The target is a cytochrome b5-like heme/steroid binding domain-containing protein from a fungus of uncertain classification, and the sequence here may be a single domain of it. The site is a largely helical surface, with neighbouring strands and loops, that mixes acidic, small polar and hydrophobic side chains.

Target sequence: MGEYTAAEVAKHNKEDDCWVIVNGQVLDVTSFLPDHPGGKKAILLFAGKDATEEFNMLHKPDVVEKYAPESIIGTLKN

Starting nanobody (VHH): QVQLVESGGGLVQPGRSLRLSCAASGYSIRRLIMAWYRQAPGKQRELVASINSVSYARYADSVKGRFTISRDNGKNTVYLQMNSLKPEDTAVYYCNVRFHDYWGQGTQVTVSS

Modelled complex:
Amino acid sequence: MGEYTAAEVAKHNKEDDCWVIVNGQVLDVTSFLPDHPGGKKAILLFAGKDATEEFNMLHKPDVVEKYAPESIIGTLKN
Amino acid sequence: QVQLVESGGGLVQPGRSLRLSCAASGYSIRRLIMAWYRQAPGKQRELVASINSVSYARYADSVKGRFTISRDNGKNTVYLQMNSLKPEDTAVYYCNVRFHDYWGQGTQVTVSS
Repeated sequence: MGEYTAAEVAKHNKEDDCWVIVNGQVLDVTSFLPDHPGGKKAILLFAGKDATEEFNMLHKPDVVEKYAPESIIGTLKN
Repeated sequence: QVQLVESGGGLVQPGRSLRLSCAASGYSIRRLIMAWYRQAPGKQRELVASINSVSYARYADSVKGRFTISRDNGKNTVYLQMNSLKPEDTAVYYCNVRFHDYWGQGTQVTVSS
């Protein structure tokens, strides 16, 4: 899997091309948006951004691996 | 929206190979997670393999090392190479956009002596 800068992630900020950063991982959640139990709008607020703090306030640590592991495309790099 | 057409199924002997194709139309698969599922008679549909937008693949344990999922975004097509086929691989194989209700009609794979 790849390594991505925050600037690269920021380019993917639309409903049909949506990436988020969670705990140093880069997630392409474009396919997942309609299946998100909290609705796609909750994720789209963080499209192209780091959502770690908000994610961790609302989710157990294993949620990505359990429900949407295919969304993981790589890691954030500096 | 997206239309999916599977092909490449057939009747083969154990130990042989088949390559399935899934031609997508009406929408680009480039940014989608694509998957193959299978359903044997009397069983629930099960995920066999998935491939994400950066071509990273995941497999069910029962097919690891024997099956390979791949994508060709230029042809808007997903493939499943199935090697070392076993009778328990007998099923209808469906192409699907992961997390969406877009399914093809399926292609039958029968592995029998």

All structures, and all effects on binding, come from how a structure prediction model judges the interface, and none is measured. Numbering runs sequentially along each chain instead of following an antibody scheme. Each mutant is made from the best design so far, called the parent sequence.

## Mutant 1: Phe99 to Tyr, His100 to Tyr

In the binder's CDR3, Phe99 lies against target Ser31, Phe32, Asp35 and Ala68, while His100 touches target Ser31 and Pro34 and hydrogen-bonds to the Ser31 backbone. With tyrosine at both positions, the mutant ranks far lower. It has no reliable docked structure. The added bulk may crowd the site, but the two effects cannot be separated.

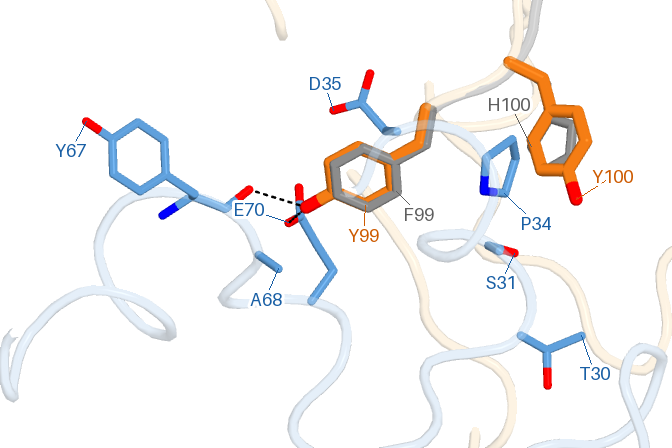
Phe99 to Tyr and His100 to Tyr, with old side chains gray, new ones orange, and target residues including Ser31, Pro34 and Asp35 blue. Here and below, any dashes link polar atoms that lie close in one sampled model; the description keeps to bonds found in a majority of the models.

## Mutant 2: Ser50 to Lys, Arg58 to Met

Both positions belong to CDR2, where Ser50 grazes target Glu70 and Arg58 rests on target Pro69. The modelled interaction gets weaker. Lysine might seem a natural partner for Glu70, but the binder's placement becomes too uncertain to show such a pairing or explain the loss.

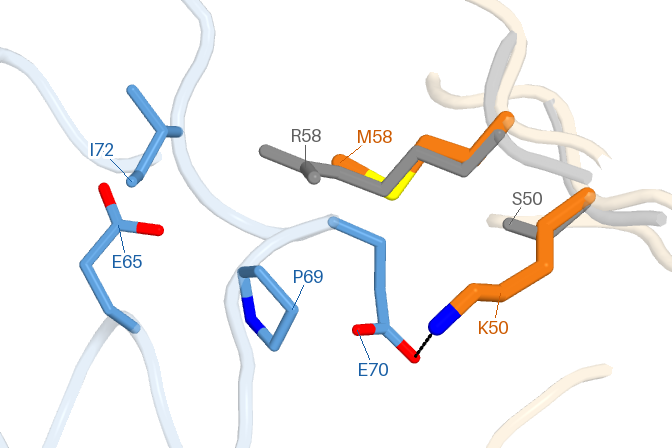
Ser50 to Lys and Arg58 to Met near target Glu65, Pro69 and Glu70.

## Mutant 3: Asn52 to Gly

Asn52 of CDR2 hydrogen-bonds to the backbone of target Glu70 and Ile72. Glycine is predicted to diminish binding sharply, and no dependable complex emerges. The amide probably anchors the loop to the target's main chain, and glycine both removes it and adds flexibility.

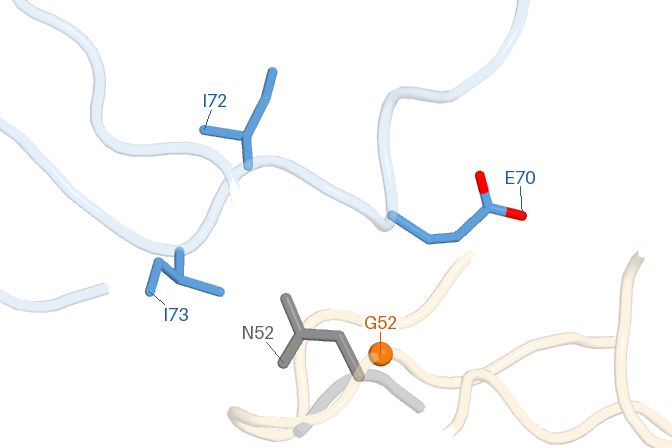
Asn52 to Gly beside target Glu70, Ile72 and Ile73.

## Mutant 4: Tyr56 to Val, Phe99 to Leu

Two rings become aliphatic side chains: CDR2's Tyr56, which contacts target Met1, and Phe99, which sits by target Phe32 and Asp35. The pair is predicted to be very harmful. The new contacts cannot be established. Leucine may fit poorly where a flat ring sat, though it is not tested alone.

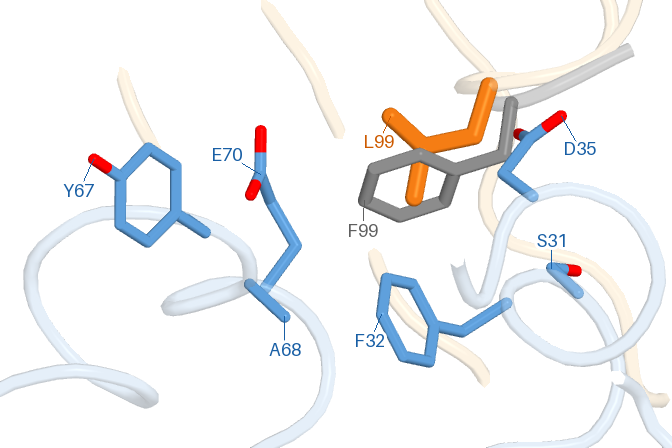
Phe99 to Leu among target Ser31, Phe32, Asp35 and Ala68.

## Mutant 5: Phe99 to His

Phe99 is replaced alone, at its contact with target Ser31, Phe32, Asp35 and Ala68. The modelled interaction gets much stronger, and this mutant becomes the parent sequence. His99 loses Ala68 but keeps the other three contacts and adds a hydrogen bond to Asp35. A compact polar ring likely suits this spot because it packs while also satisfying the carboxylate, which phenylalanine cannot do.

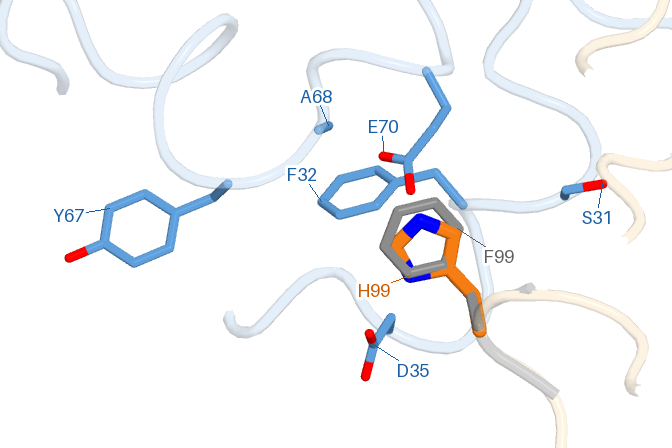
Phe99 to His with target Ser31, Phe32, Asp35 and Ala68.

## Mutant 6: Leu32 to Phe, Arg58 to Thr

Leu32 in CDR1 only brushes target Ser31. In the current parent sequence, Arg58 forms a salt bridge with target Glu65 as well as resting on Pro69. The mutant ranks far lower and cannot be placed with confidence. Losing arginine's reach and charge could be responsible, as could the larger ring at position 32.

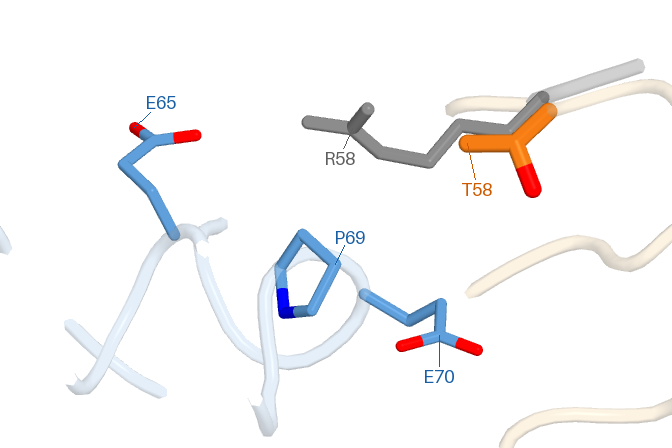
Arg58 to Thr near target Glu65, Pro69 and Glu70.

## Mutant 7: Tyr56 to Phe, Arg58 to Ser

Tyr56, against target Met1, gives up its hydroxyl, and Arg58, against target Glu65 and Pro69, is shortened. Predicted binding diminishes greatly, with no trustworthy structure to inspect. All three mutants lacking Arg58 rank lower, which suggests that it matters, although each carries a second replacement.

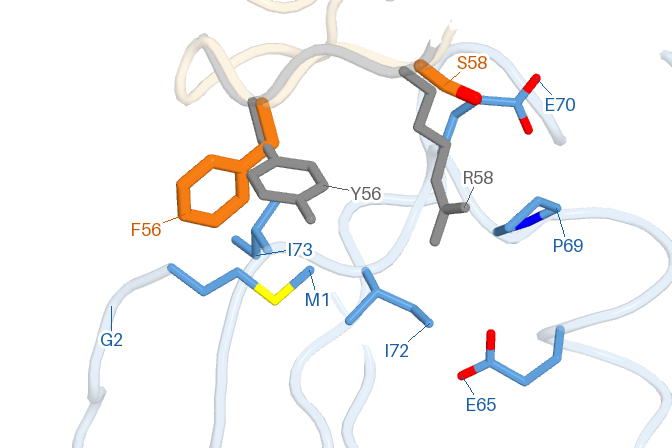
Tyr56 to Phe and Arg58 to Ser with target Met1, Glu65 and Pro69.

## Mutant 8: Ser53 to Gly

The hydroxyl of Ser53 in CDR2 hydrogen-bonds to target Asp28. Removing it is predicted to be strongly harmful. Gly53 makes no consistent contact, and the salt bridge from binder Arg58 to target Glu65 also disappears. Serine thus appears to supply a useful bond and perhaps to help position the rest of the loop.

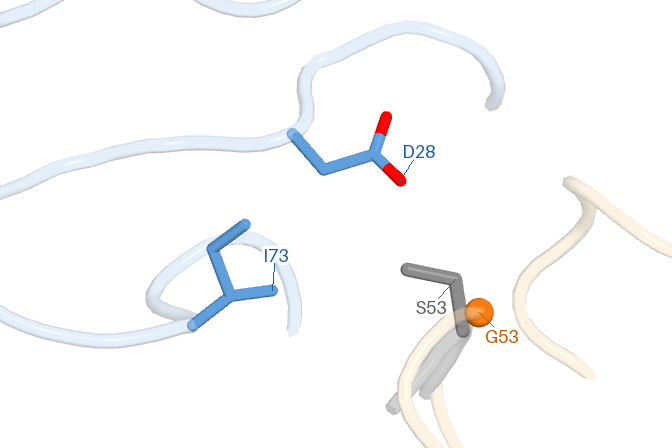
Ser53 to Gly beside target Asp28 and Ile73.

## Mutant 9: Tyr27 to Arg, Arg31 to His

In CDR1, Tyr27 just reaches target Asp16, and Arg31 lies against target Asp17 in a salt bridge. Together the replacements are predicted to boost binding, and both enter the parent sequence. Arg27 only skims target Asp16 and Thr30, while His31 packs against Asp17 and Thr30. The salt bridge is evidently dispensable here. Histidine may fit more snugly while Arg27 keeps a positive charge near the acidic loop, but neither can be credited alone.

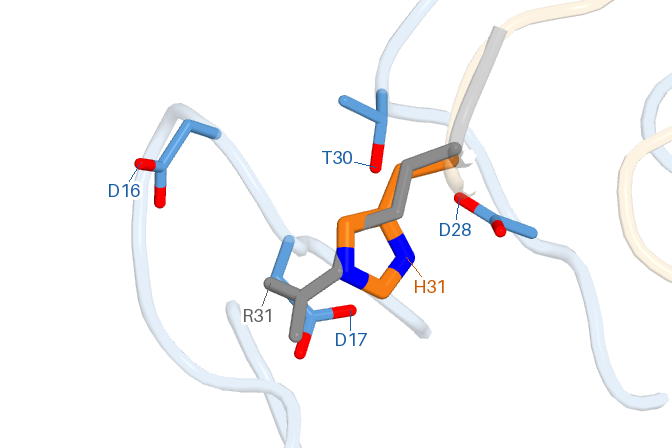
Arg31 to His near target Asp16, Asp17 and Thr30.

## Mutant 10: Val54 to Met

Val54 of CDR2 makes a hydrophobic contact with target Ile73. With methionine, the modelled interaction gets much weaker. Met54 still meets Ile73, and binder Tyr56 even gains contact with that residue and hydrogen bonds to the backbone of target Met1 and Gly2. These contacts do not explain the drop. One possibility is that short, branched valine fits with less strain.

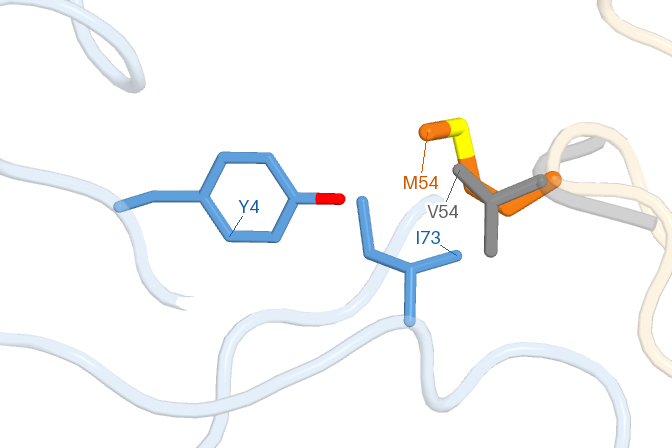
Val54 to Met beside target Tyr4 and Ile73.

## Mutant 11: Tyr56 to Ala, Arg98 to Gly

Tyr56 leans on target Met1, and CDR3's Arg98 forms a salt bridge with target Glu70. Trimming both gives a mutant that ranks lower. Ala56 still contacts Met1 and binder Leu32 settles against target Ser31, but Gly98 has only a glancing contact with that serine. The missing salt bridge is the likeliest cause.

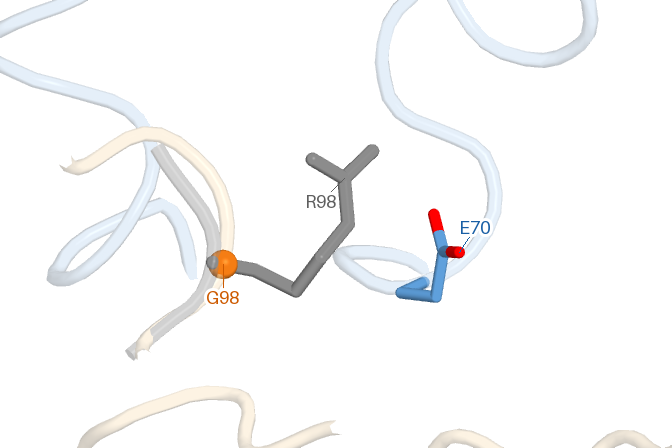
Arg98 to Gly with target Glu70.

## Mutant 12: Leu32 to His, Ile33 to Val

In CDR1, Leu32 hardly meets target Ser31, whereas Ile33 packs against target Ser31 and Glu70 and bonds to Ser31 through its own backbone. The combination is predicted to be harmful. Yet Val33 keeps those contacts, His32 hydrogen-bonds to Ser31, and binder His100 regains a bond to the Ser31 backbone that the parent sequence lacks. The contacts leave the loss unexplained, though valine may fill the space less fully.

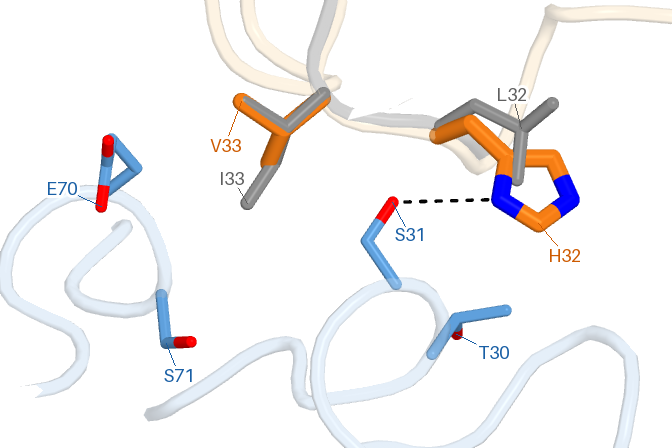
Leu32 to His and Ile33 to Val near target Thr30, Ser31 and Glu70.

## Mutant 13: Ile33 to Val, Arg98 to His

Ile33 touches target Ser31 and Glu70, and Arg98 pairs with the same glutamate. This mutant ranks far below the parent sequence. Val33 again retains its contacts, while His98 touches and hydrogen-bonds to Glu70. Binder His100 gains its bond to the target Ser31 backbone, and His99 loses contact with that serine. A mostly neutral histidine is probably a poor substitute for charged arginine, though valine may share the blame.

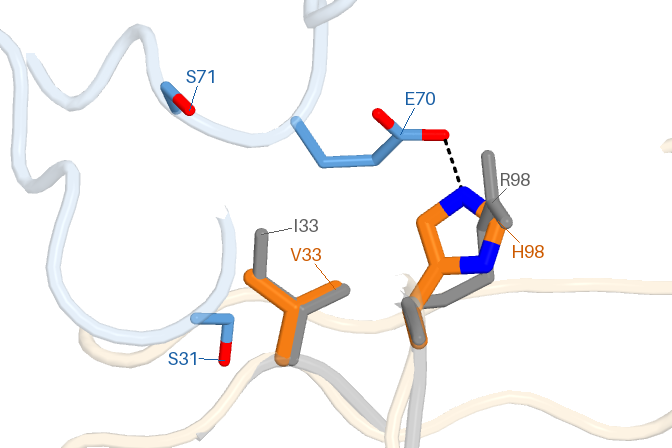
Ile33 to Val and Arg98 to His with target Ser31, Glu70 and Ser71.

## Mutant 14: Ser50 to Thr, Ser53 to Gly

Ser50 sits at the fringe of target Glu70, and Ser53 bonds to target Asp28. The modelled interaction weakens considerably, leaving the binding arrangement uncertain. Gly53 alone has a similarly large effect in mutant 8, so it may account for this result, and little can be said about threonine.

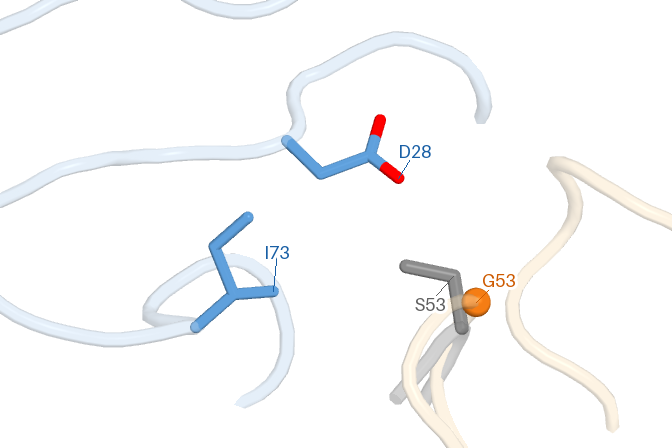
Ser53 to Gly near target Asp28 and Ile73.

## Mutant 15: Tyr56 to Val, His100 to Gln

Tyr56 contacts target Met1, and His100 lies against target Ser31 and Pro34 without its original hydrogen bond. The mutant ranks higher and becomes the parent sequence. Val56 scarcely reaches Met1, while Gln100 keeps Pro34 and hydrogen-bonds to the Ser31 backbone. Binder His99 no longer packs against Ser31. The flexible amide may reach the backbone more easily, although neither replacement is isolated. Since Val56 is tolerated here, Leu99 looks the likelier problem in mutant 4.

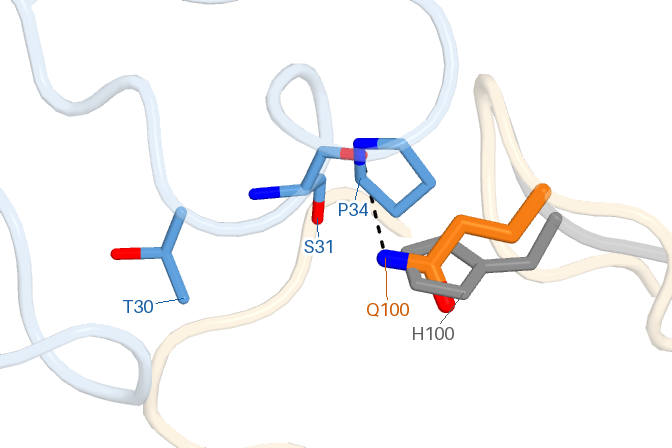
His100 to Gln beside target Thr30, Ser31 and Pro34.

## Mutant 16: Leu32 to Gln, Asn52 to Met

Leu32 lightly touches target Thr30 and Ser31, and Asn52 holds the backbone of target Glu70 and Ile72. Replacing both is predicted to diminish binding severely, and no convincing placement results. Methionine, like glycine, cannot reproduce the amide's hydrogen bonds, which plausibly explains the loss, though Gln32 may contribute.

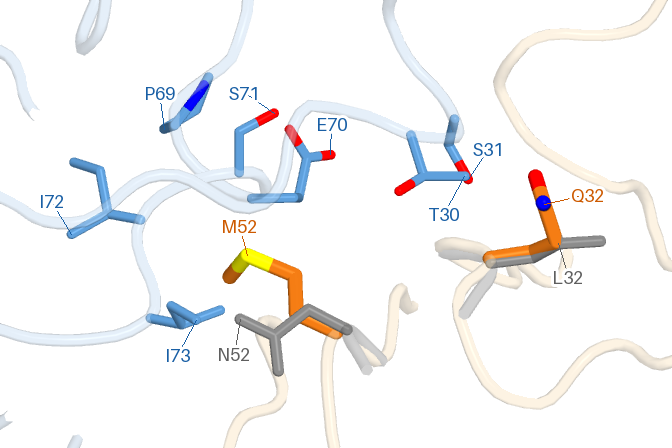
Leu32 to Gln and Asn52 to Met, overlaid on the parent sequence's pose, with target Ser31, Glu70 and Ile72.

## Mutant 17: Arg98 to Glu

This replacement reverses the charge of Arg98, the salt-bridge partner of target Glu70. The modelled interaction gets far weaker. Glu98 puts its carboxylate close to that of Glu70, so attraction most likely turns into repulsion.

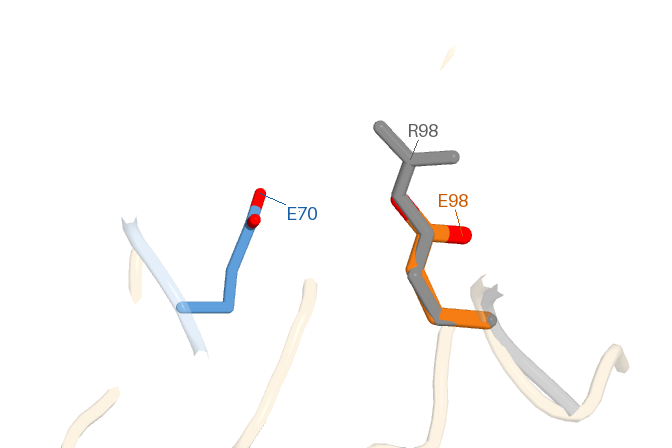
Arg98 to Glu with target Glu70.

## The resulting design and what the predictions favor

The best design is mutant 15: QVQLVESGGGLVQPGRSLRLSCAASGRSIRHLIMAWYRQAPGKQRELVASINSVSVARYADSVKGRFTISRDNGKNTVYLQMNSLKPEDTAVYYCNVRHQDYWGQGTQVTVSS

It carries Tyr27 to Arg, Arg31 to His, Tyr56 to Val, Phe99 to His and His100 to Gln. It ranks far higher than the starting nanobody, and its interface is predicted with confidence.

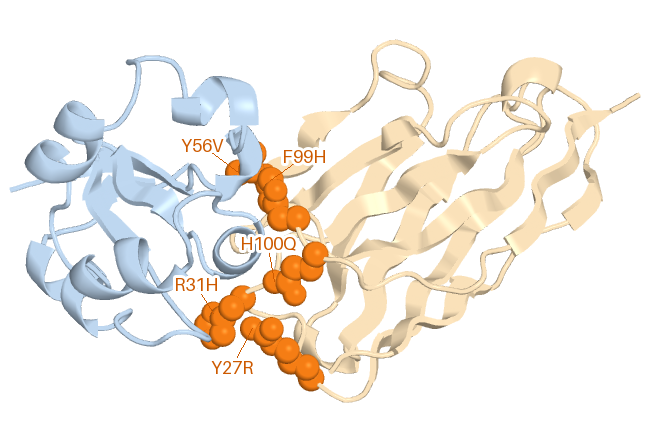
The final complex, with the target pale blue, the binder pale orange and side chains that differ from the start as orange spheres.

The predictions favor a binder that gives the target's acidic side chains well-matched partners. Binder Arg98 supplies a positive charge for target Glu70, Ser53 a hydroxyl for Asp28, and His99 a compact polar ring that bonds to Asp35 while resting on Phe32. His99 is the only gain traced to a single replacement. Binder His31, adopted together with Arg27, hydrogen-bonds to target Asp17 in the final model.

They also favor amides facing the target's backbone: binder Asn52 at Glu70 and Ile72, and Gln100 at Ser31. Around these bonds, branched hydrophobic side chains provide packing, with binder Ile33 against target Ser31 and Glu70 and Val54 against Ile73. The long Arg58 side chain on target Pro69 appears worth keeping, whereas binder positions 27 and 56 can do without their rings.

The clearest things to avoid in the predictions are glycine at binder position 52 or 53, methionine at 54 and a negative charge at 98. Paired replacements also argue, less directly, against tyrosine or leucine at 99, an uncharged residue at 98, and changes to Leu32, Ile33 or Arg58. Extra hydrogen bonds alone are a poor guide, since several mutants gain them and still rank lower.